# Mutating a minibinder against a Planococcaceae tail assembly chaperone

A phenylalanine stands out from a loop of the target, a tail assembly chaperone from Planococcaceae, at a site otherwise built mostly from helices. Facing it is a 63-residue minibinder with three helices.

Target sequence (possibly one domain of the protein): MSLLLTIENKEVQGKPSFAFLKLADSKYGTFQEQTGKMVNGLANILTGIVEGDIQAAAQYWDCATAHLSKKGKPTIEQIEEALESRIEEDGDTEPLLKEIYKEISESGFFKKTVKNYWNDLELMKGFGKDEEEKAQNNLAYEQTLKKKAAIEG

Starting binder: MMTKEEALKLLQEIKDEAREAAKRESPGLSEESALERFATEFTYLFSKLAQFPEFREKLKEEQ

Predicted starting complex, target first:
Amino acid sequence: MSLLLTIENKEVQGKPSFAFLKLADSKYGTFQEQTGKMVNGLANILTGIVEGDIQAAAQYWDCATAHLSKKGKPTIEQIEEALESRIEEDGDTEPLLKEIYKEISESGFFKKTVKNYWNDLELMKGFGKDEEEKAQNNLAYEQTLKKKAAIEG
Amino acid sequence: MMTKEEALKLLQEIKDEAREAAKRESPGLSEESALERFATEFTYLFSKLAQFPEFREKLKEEQ
């Protein structure tokens, strides 16, 4: 069952969709010079979720409600207010971030992005110009594994 | 096709950026805390660079 958020006193259900992906790319993506297009919006949102950036939670819900564009899509301001209320109730941003990570990681629509995210980060191991830099990269990777354990929780 | 030298240059650029960001966020921290901040910033920048297939494939070749 997809995530729920109370926005303007109504329960709104987030939805993985092509509308999600289009808005994520256009609004939250990275400009790719080779194609002239905005790309990787979902990956950028996922990165923020894993790194504890609460703005990524707002980005997720903005995209997760994109399928409602003509019928009751909440504004980004309404989404932010709903998240602020939820954070006040929770006393922490972590519950929201964990919920979103779980939804992305378990959704058939998104779970390959999560898998690729972690596989790609593994590449930082052992790469560098000398042994000192390789050791720094390995330590950074070990810290990343701690974040993975924390968000999976 | 990206060369090894180009991939290493990009990696060094994001590491330098991560060091500067960590200094701004964590002046005067212990050596352990400074490493943790650097690791956070480096991972963030690395994850964005790793989204590009040419960079990923080059790193795999250099393992």
């Amino acid at each position: 069952m997809s995530l729920l958020l109370t926005i303007e006193n109504k329960e709104v259900q987030g939805k993985p969709s092509f509308a999600f992906l289009k808005l994520a790319d256009s609004k939250y993506g990275t400009f790719q010079e080779q194609t002239g297009k905005m790309v990787n919006g979902l990956a950028n949102i996922l990165t923020g979720i894993v790194e504890g950036d609460i703005q990524a939670a707002a980005q997720y819900w903005d995209c997760a409600t994109a399928h409602l564009s003509k019928k009751g899509k909440p504004t980004i301001e309404q989404i932010e207010e709903a998240l602020e209320s939820r954070i006040e109730e929770d006393g922490d941003t972590e519950p929201l971030l964990k919920e979103i990570y779980k939804e992305i990681s378990e959704s058939g629509f998104f779970k390959k992005t999560v898998k690729n995210y972690w596989n790609d980060l593994e590449l930082m191991k052992g790469f560098g110009k000398d042994e000192e830099e390789k050791a720094q990269n390995n330590l950074a990777y070990e810290q990343t594994l701690k974040k993975k354990a924390a968000i999976e929780g | 096709m990206m060369t090894k030298e180009e991939a290493l240059k990009l990696l060094q650029e994001i590491k330098d950026e991560a060091r500067e960001a960590a200094k701004r966020e964590s002046p005067g921290l212990s050596e352990e805390s400074a490493l943790e901040r650097f690791a956070t910033e480096f991972t963030y920048l690395f994850s964005k660079l790793a989204q590009f297939p040419e960079f990923r494939e080059k790193l795999k070749e250099e393992q």

Nothing here is measured in a lab: every structure and outcome is computed. That phenylalanine is the target's Phe127. All mutations are in the binder, and each mutant is built on and compared with the template, meaning the best design so far.

## Thr40Ser

Problem: Is predicted binding impaired by Thr40Ser?

Solution: No, it is preserved. The binder's Thr40, in helix 2, hydrogen-bonds to target Lys147. Serine keeps the hydroxyl and that bond, and also reaches target Glu51. The methyl group seems dispensable, but with no gain the template stays.

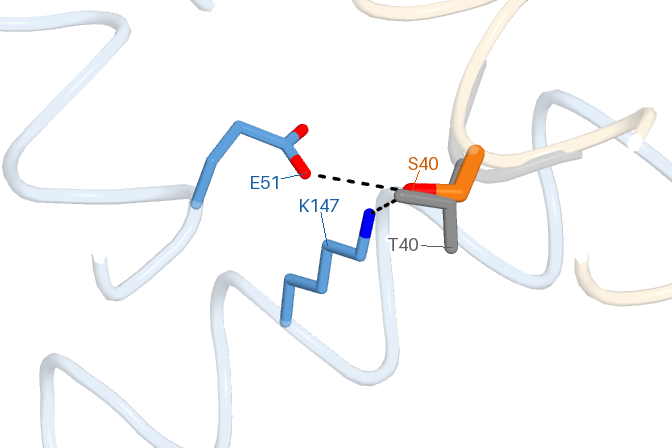
Thr40Ser beside target Glu51 and Lys147, with the old side chain gray, the new one orange and target residues blue. Each close-up shows one of several predicted models, with close polar atoms joined by dashes; some don't hold up in repeat predictions, and the text doesn't count them.

## Glu41Tyr

Problem: True or false: Glu41Tyr is predicted to outperform the template in binding.

Solution: False, the two tie. Neither side chain at this helix 2 position makes lasting contact with the target, which probably explains why trading a charge for a ring matters so little.

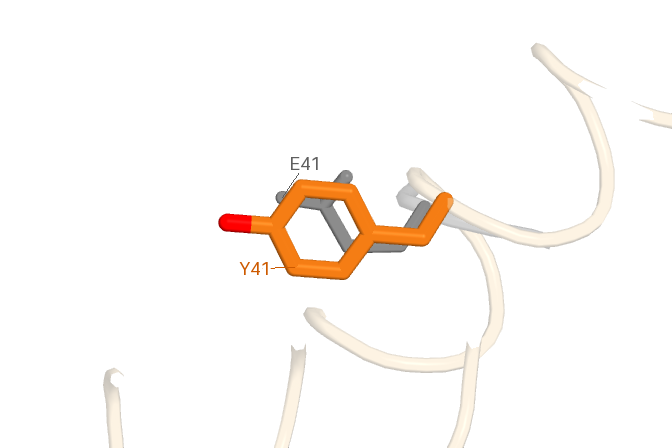
Glu41Tyr, with no target residue near enough to draw.

## Phe42Leu

Problem: Rate Phe42Leu for predicted binding: helps, hurts or neutral?

Solution: It hurts. The binder's Phe42, in helix 2, rests against target Met124, Asn137 and Ala140. With leucine, no reliable binding arrangement emerges. Being hydrophobic is apparently not enough, and the broad ring may be needed to fill the space.

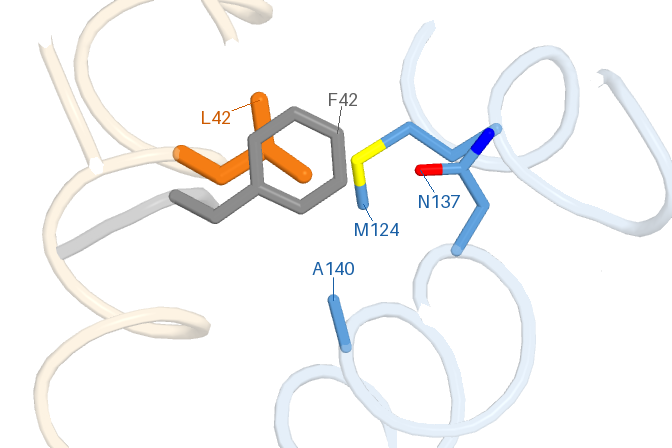
Phe42Leu with target Met124, Asn137 and Ala140.

## Glu54Asp

Problem: Does Glu54Asp strengthen the binder's modelled hold on the target?

Solution: No, it stays roughly where it was. The binder's Glu54, in helix 3, has no regular partner on the target. Aspartate keeps the charge and only grazes target Gln34, so little changes at the interface.

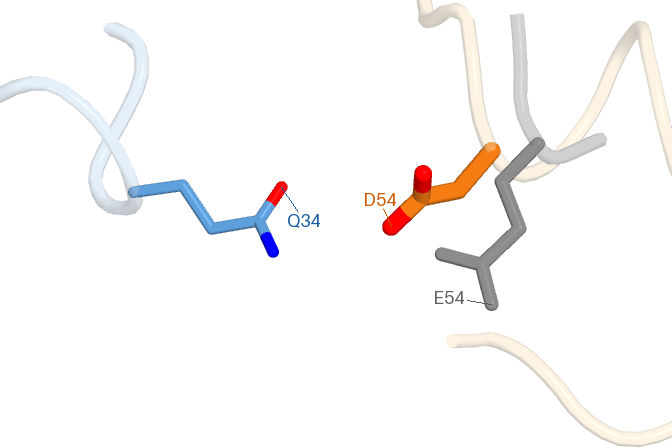
Glu54Asp with target Gln34.

## Leu59Arg

Problem: Would you expect Leu59Arg to make a stronger or weaker binder?

Solution: Weaker. The binder's Leu59, in helix 3, lies against target Leu123 and Phe127. The arginine mutant cannot be placed with confidence. A long, charged side chain is plausibly a poor match for these greasy neighbours.

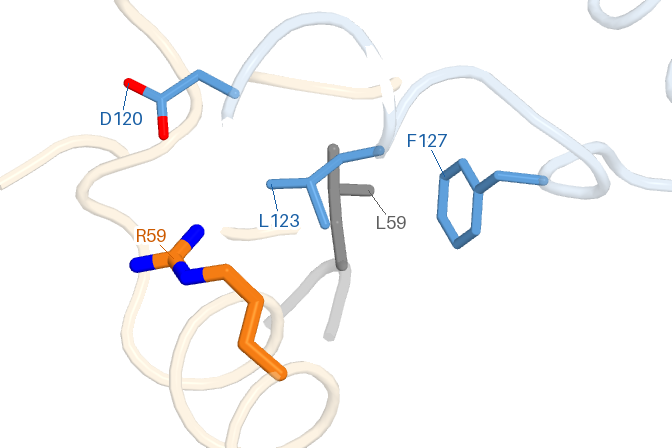
Leu59Arg laid onto the earlier design's pose, with target Asp120, Leu123 and Phe127.

## Phe42His

Problem: Is predicted binding impaired by Phe42His?

Solution: Yes, it is impaired. Histidine offers a ring where phenylalanine meets target Met124, Asn137 and Ala140, but a smaller, more polar one, and the complex becomes uncertain. Together with leucine, this suggests that the spot needs both size and nonpolar character.

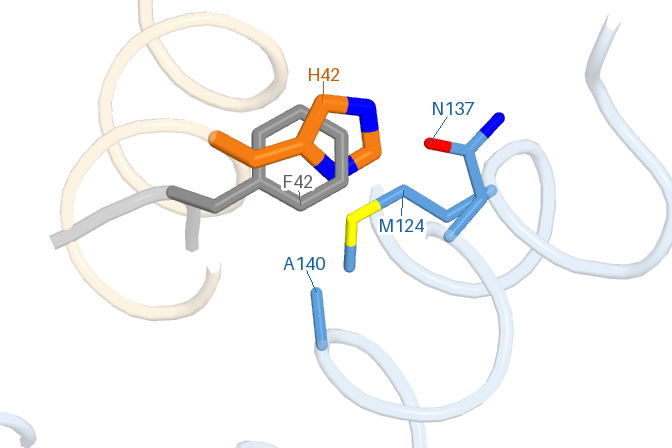
Phe42His with target Met124, Asn137 and Ala140.

## Arg56Lys

Problem: True or false: Arg56Lys is predicted to outperform the template in binding.

Solution: True. The binder's Arg56, in helix 3, leans on target Leu123. Lysine instead lies against target Asp120 and forms a salt bridge with it. Elsewhere, binder Ala50 gains contact with Asp120, while binder Leu35 slips off target Leu139. Both side chains are positive, so the gain likely comes from where the charge lands. This mutant becomes the template.

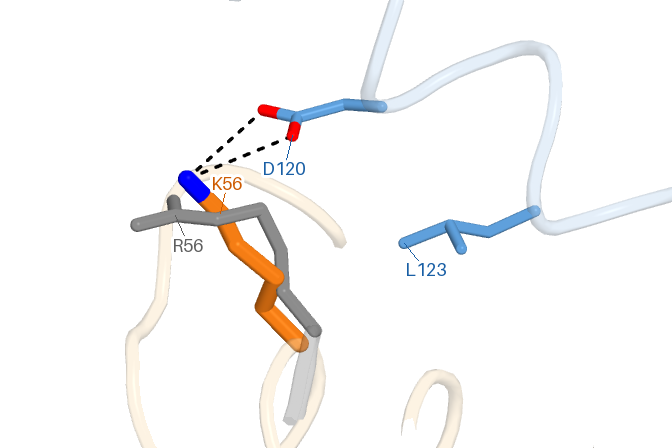
Arg56Lys with target Asp120 and Leu123.

## Lys15Glu

Problem: Rate Lys15Glu for predicted binding: helps, hurts or neutral?

Solution: Neutral. The binder's Lys15, in helix 1, forms a salt bridge with target Glu133 and hydrogen-bonds to Gln136 and Asn137. Glutamate keeps only the Asn137 bond, and both it and binder Asp16 bring negative charge near Glu133. Some packing is lost too, including at target Phe127 and Gly128. New contacts from binder Gln12 and Arg19 to Glu133 may compensate, though they do not fully explain the tie.

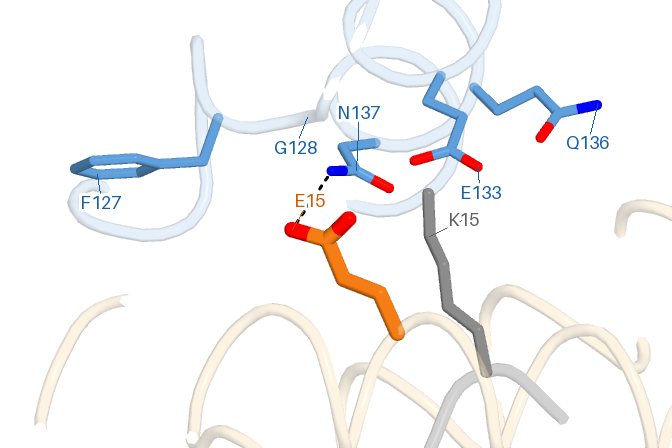
Lys15Glu with target Phe127, Gly128, Glu133, Gln136 and Asn137.

## Leu35Phe

Problem: Does Leu35Phe strengthen the binder's modelled hold on the target?

Solution: Yes, greatly. In the template, Leu35 of helix 2 no longer makes consistent contact. Phenylalanine settles against target Leu139, Ala140 and Gln143. Its larger, flat side chain appears to span a gap and cover surface that leucine leaves open. The mutation joins Arg56Lys in the template.

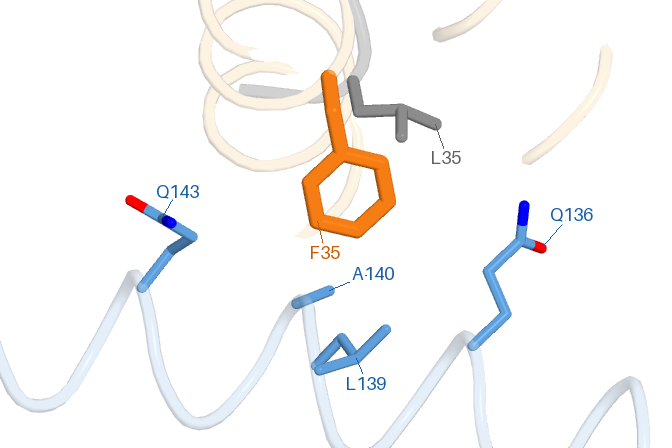
Leu35Phe with target Gln136, Leu139, Ala140 and Gln143.

## Leu59Val

Problem: Would you expect Leu59Val to make a stronger or weaker binder?

Solution: Neither; it is comparable. Valine keeps leucine's contacts with target Leu123 and Phe127, and binder Gln63 now touches target Gly126. A smaller aliphatic group seems sufficient, but the template retains leucine.

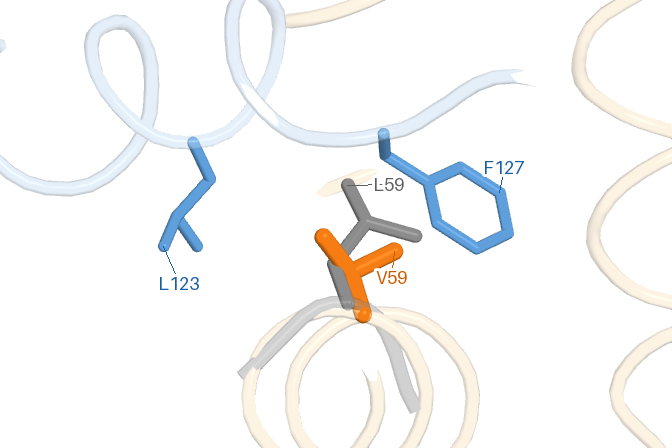
Leu59Val with target Leu123 and Phe127.

## Thr43Ile

Problem: Is predicted binding impaired by Thr43Ile?

Solution: Not at all; it is enhanced. The binder's Thr43, in helix 2, touches target Leu121 and Thr144 and hydrogen-bonds to the latter. Isoleucine gives up that bond but keeps both neighbours and adds target Glu51 and Met124. Target Gln143 also trades contact with binder Ala39 for a backbone hydrogen bond involving binder Glu36. Fuller nonpolar packing seems worth more here than the hydroxyl. The mutation is carried forward.

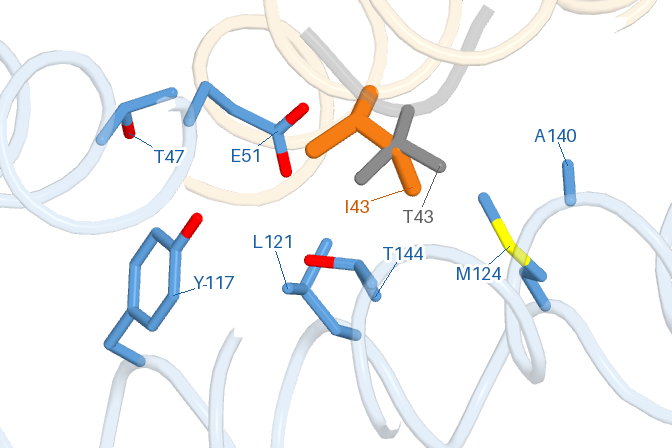
Thr43Ile with target residues including Glu51, Leu121, Met124 and Thr144.

## Ser47Val

Problem: True or false: Ser47Val is predicted to outperform the template in binding.

Solution: True. The binder's Ser47, one turn further along helix 2, hydrogen-bonds to the target's Thr47. Valine exchanges this for snug contact with target Ala43, Tyr117 and Leu121. These largely hydrophobic neighbours probably suit methyl groups better than a hydroxyl. This mutant is the new template.

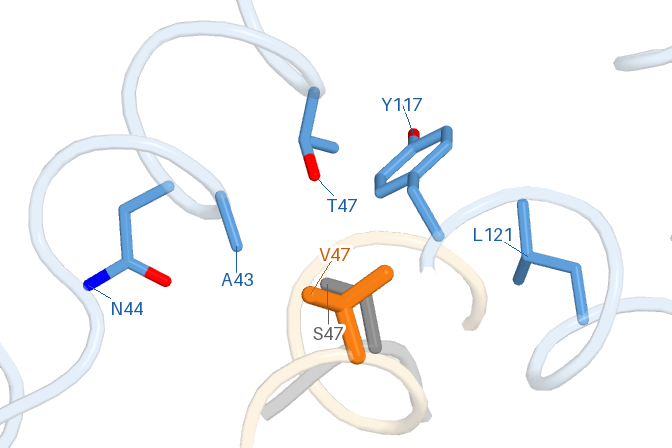
Ser47Val with target Ala43, Asn44, Thr47, Tyr117 and Leu121.

## Phe42Asp

Problem: Rate Phe42Asp for predicted binding: helps, hurts or neutral?

Solution: It hurts badly. The ring that meets target Met124, Asn137 and Ala140 is gone, and no dependable complex emerges. Aspartate would likely leave a cavity and bury a charge, consistent with a need for a large, nonpolar side chain.

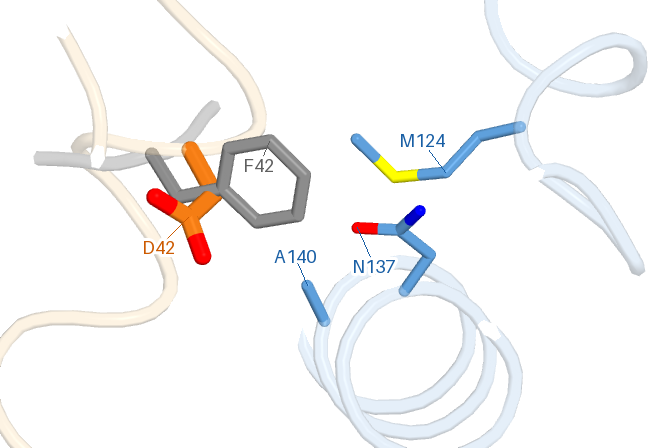
Phe42Asp with target Met124, Asn137 and Ala140.

## Lys60Arg

Problem: Does Lys60Arg strengthen the binder's modelled hold on the target?

Solution: No, it stays about level. Both side chains at this helix 3 position lie against target Leu123, which binder Lys56 also touches in the mutant. Either long carbon chain can presumably do the job, and lysine stays.

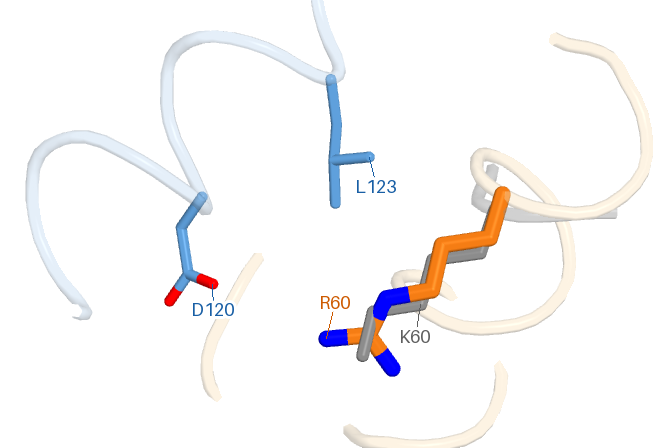
Lys60Arg with target Asp120 and Leu123.

## Lys48Gln

Problem: Would you expect Lys48Gln to make a stronger or weaker binder?

Solution: Neither; the two are similar. The binder's Lys48, in helix 2, hydrogen-bonds to target Asn44. Glutamine touches target Thr30 instead, and binder Gln51 loses its hydrogen bond to target Asn40. These polar links seem individually expendable. The template is unchanged.

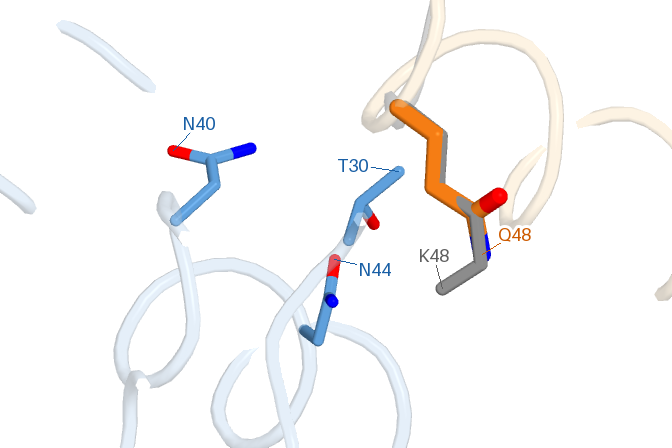
Lys48Gln with target Thr30, Asn40 and Asn44.

## Lys4Phe

Problem: Is predicted binding impaired by Lys4Phe?

Solution: Yes, severely. The binder's Lys4, early in helix 1, rests on target Phe127. Pairing two aromatic rings sounds attractive, yet the mutant has no convincing placement on the target. A rigid ring might crowd Phe127 or disturb the binder's helices, but the contacts do not reveal the cause.

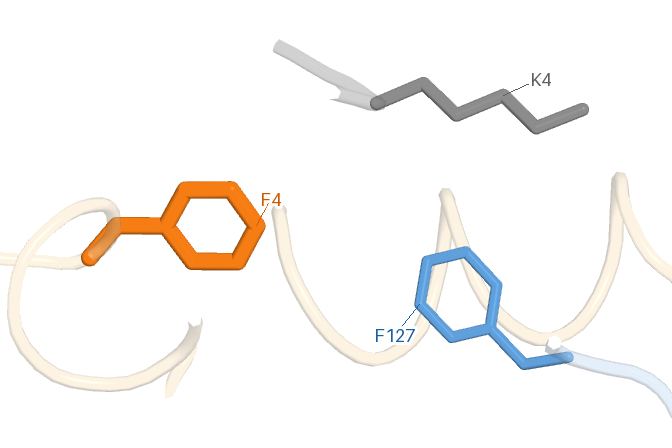
Lys4Phe laid onto the earlier design's pose, with target Phe127.

## Gln51Glu

Problem: True or false: Gln51Glu is predicted to outperform the template in binding.

Solution: False, they are evenly matched. The binder's Gln51, at the end of helix 2, touches and hydrogen-bonds to target Asn40. The similarly shaped glutamate does both and adds a backbone hydrogen bond with target Gln32. The charge appears tolerated but unrewarded, so glutamine stays.

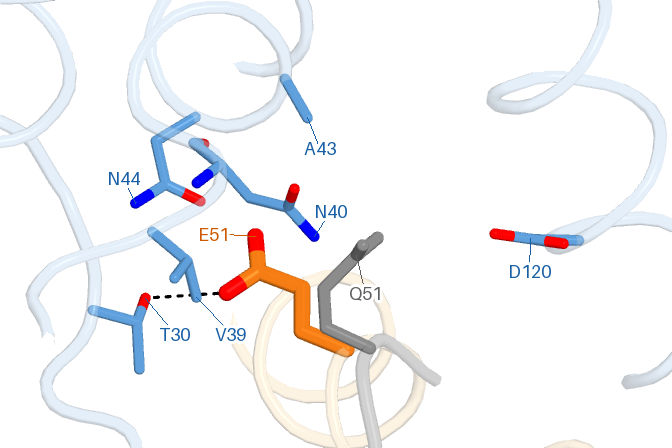
Gln51Glu with target residues including Val39, Asn40 and Asn44.

## Leu59Phe

Problem: Rate Leu59Phe for predicted binding: helps, hurts or neutral?

Solution: It hurts a great deal. Phenylalanine still meets target Leu123 and Phe127, and binder Phe46 even gains contact with Leu123, so the contacts alone do not explain the drop. Since valine is tolerated and arginine is not, this position may only accommodate a compact, nonpolar group.

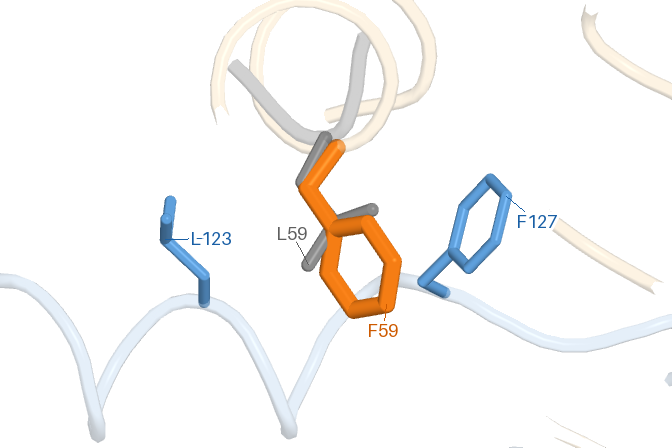
Leu59Phe with target Leu123 and Phe127.

## Gln51Trp

Problem: Does Gln51Trp strengthen the binder's modelled hold on the target?

Solution: No, it barely moves. Tryptophan loses glutamine's hydrogen bond to target Asn40 but lies against both Val39 and Asn40. Accepting an acid and a bulky ring alike suggests a roomy, undemanding position. The template stands.

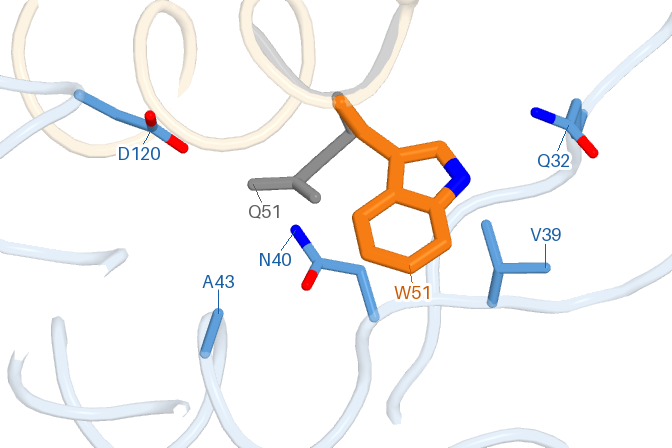
Gln51Trp with target residues including Gln32, Val39 and Asn40.

## The best design

The best design carries Leu35Phe + Thr43Ile + Ser47Val + Arg56Lys. It is predicted to bind far better than the starting binder, with a confidently modelled interface.

Final binder: MMTKEEALKLLQEIKDEAREAAKRESPGLSEESAFERFATEFIYLFVKLAQFPEFKEKLKEEQ

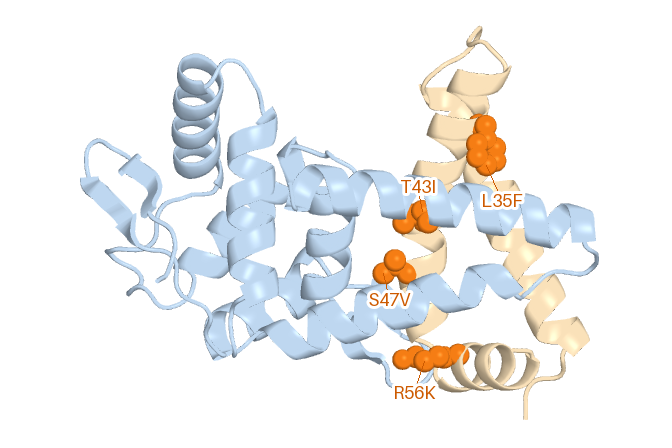
The whole final complex, with the target pale blue, the binder pale orange and side chains that differ from the start as orange spheres.

## What this target wants

The predictions favor a hydrophobic stripe along the binder's helix 2. Phe42 should stay against target Met124, Asn137 and Ala140, since every smaller or more polar replacement tried does worse. Binder position 35 benefits greatly from phenylalanine, which in the final design lies on target Gln136 and Leu139. At binder positions 43 and 47, isoleucine and valine packed around target Leu121 beat small hydrogen-bonding residues.

On helix 3, the models favor lysine at position 56, paired with target Asp120, and leucine or valine at position 59, against target Leu123 and Phe127. The binder's Lys4, Ala7, Leu8, Leu11 and Glu62 also surround Phe127. Avoid phenylalanine at binder positions 4 and 59, and arginine at 59: a hydrophobic patch does not always welcome more bulk.

Binder positions 15, 40, 41, 48, 51, 54 and 60 tolerate the mutations tried without predicted gain. The predictions reward well-fitted nonpolar packing and a well-placed charge more than additional hydrogen bonds.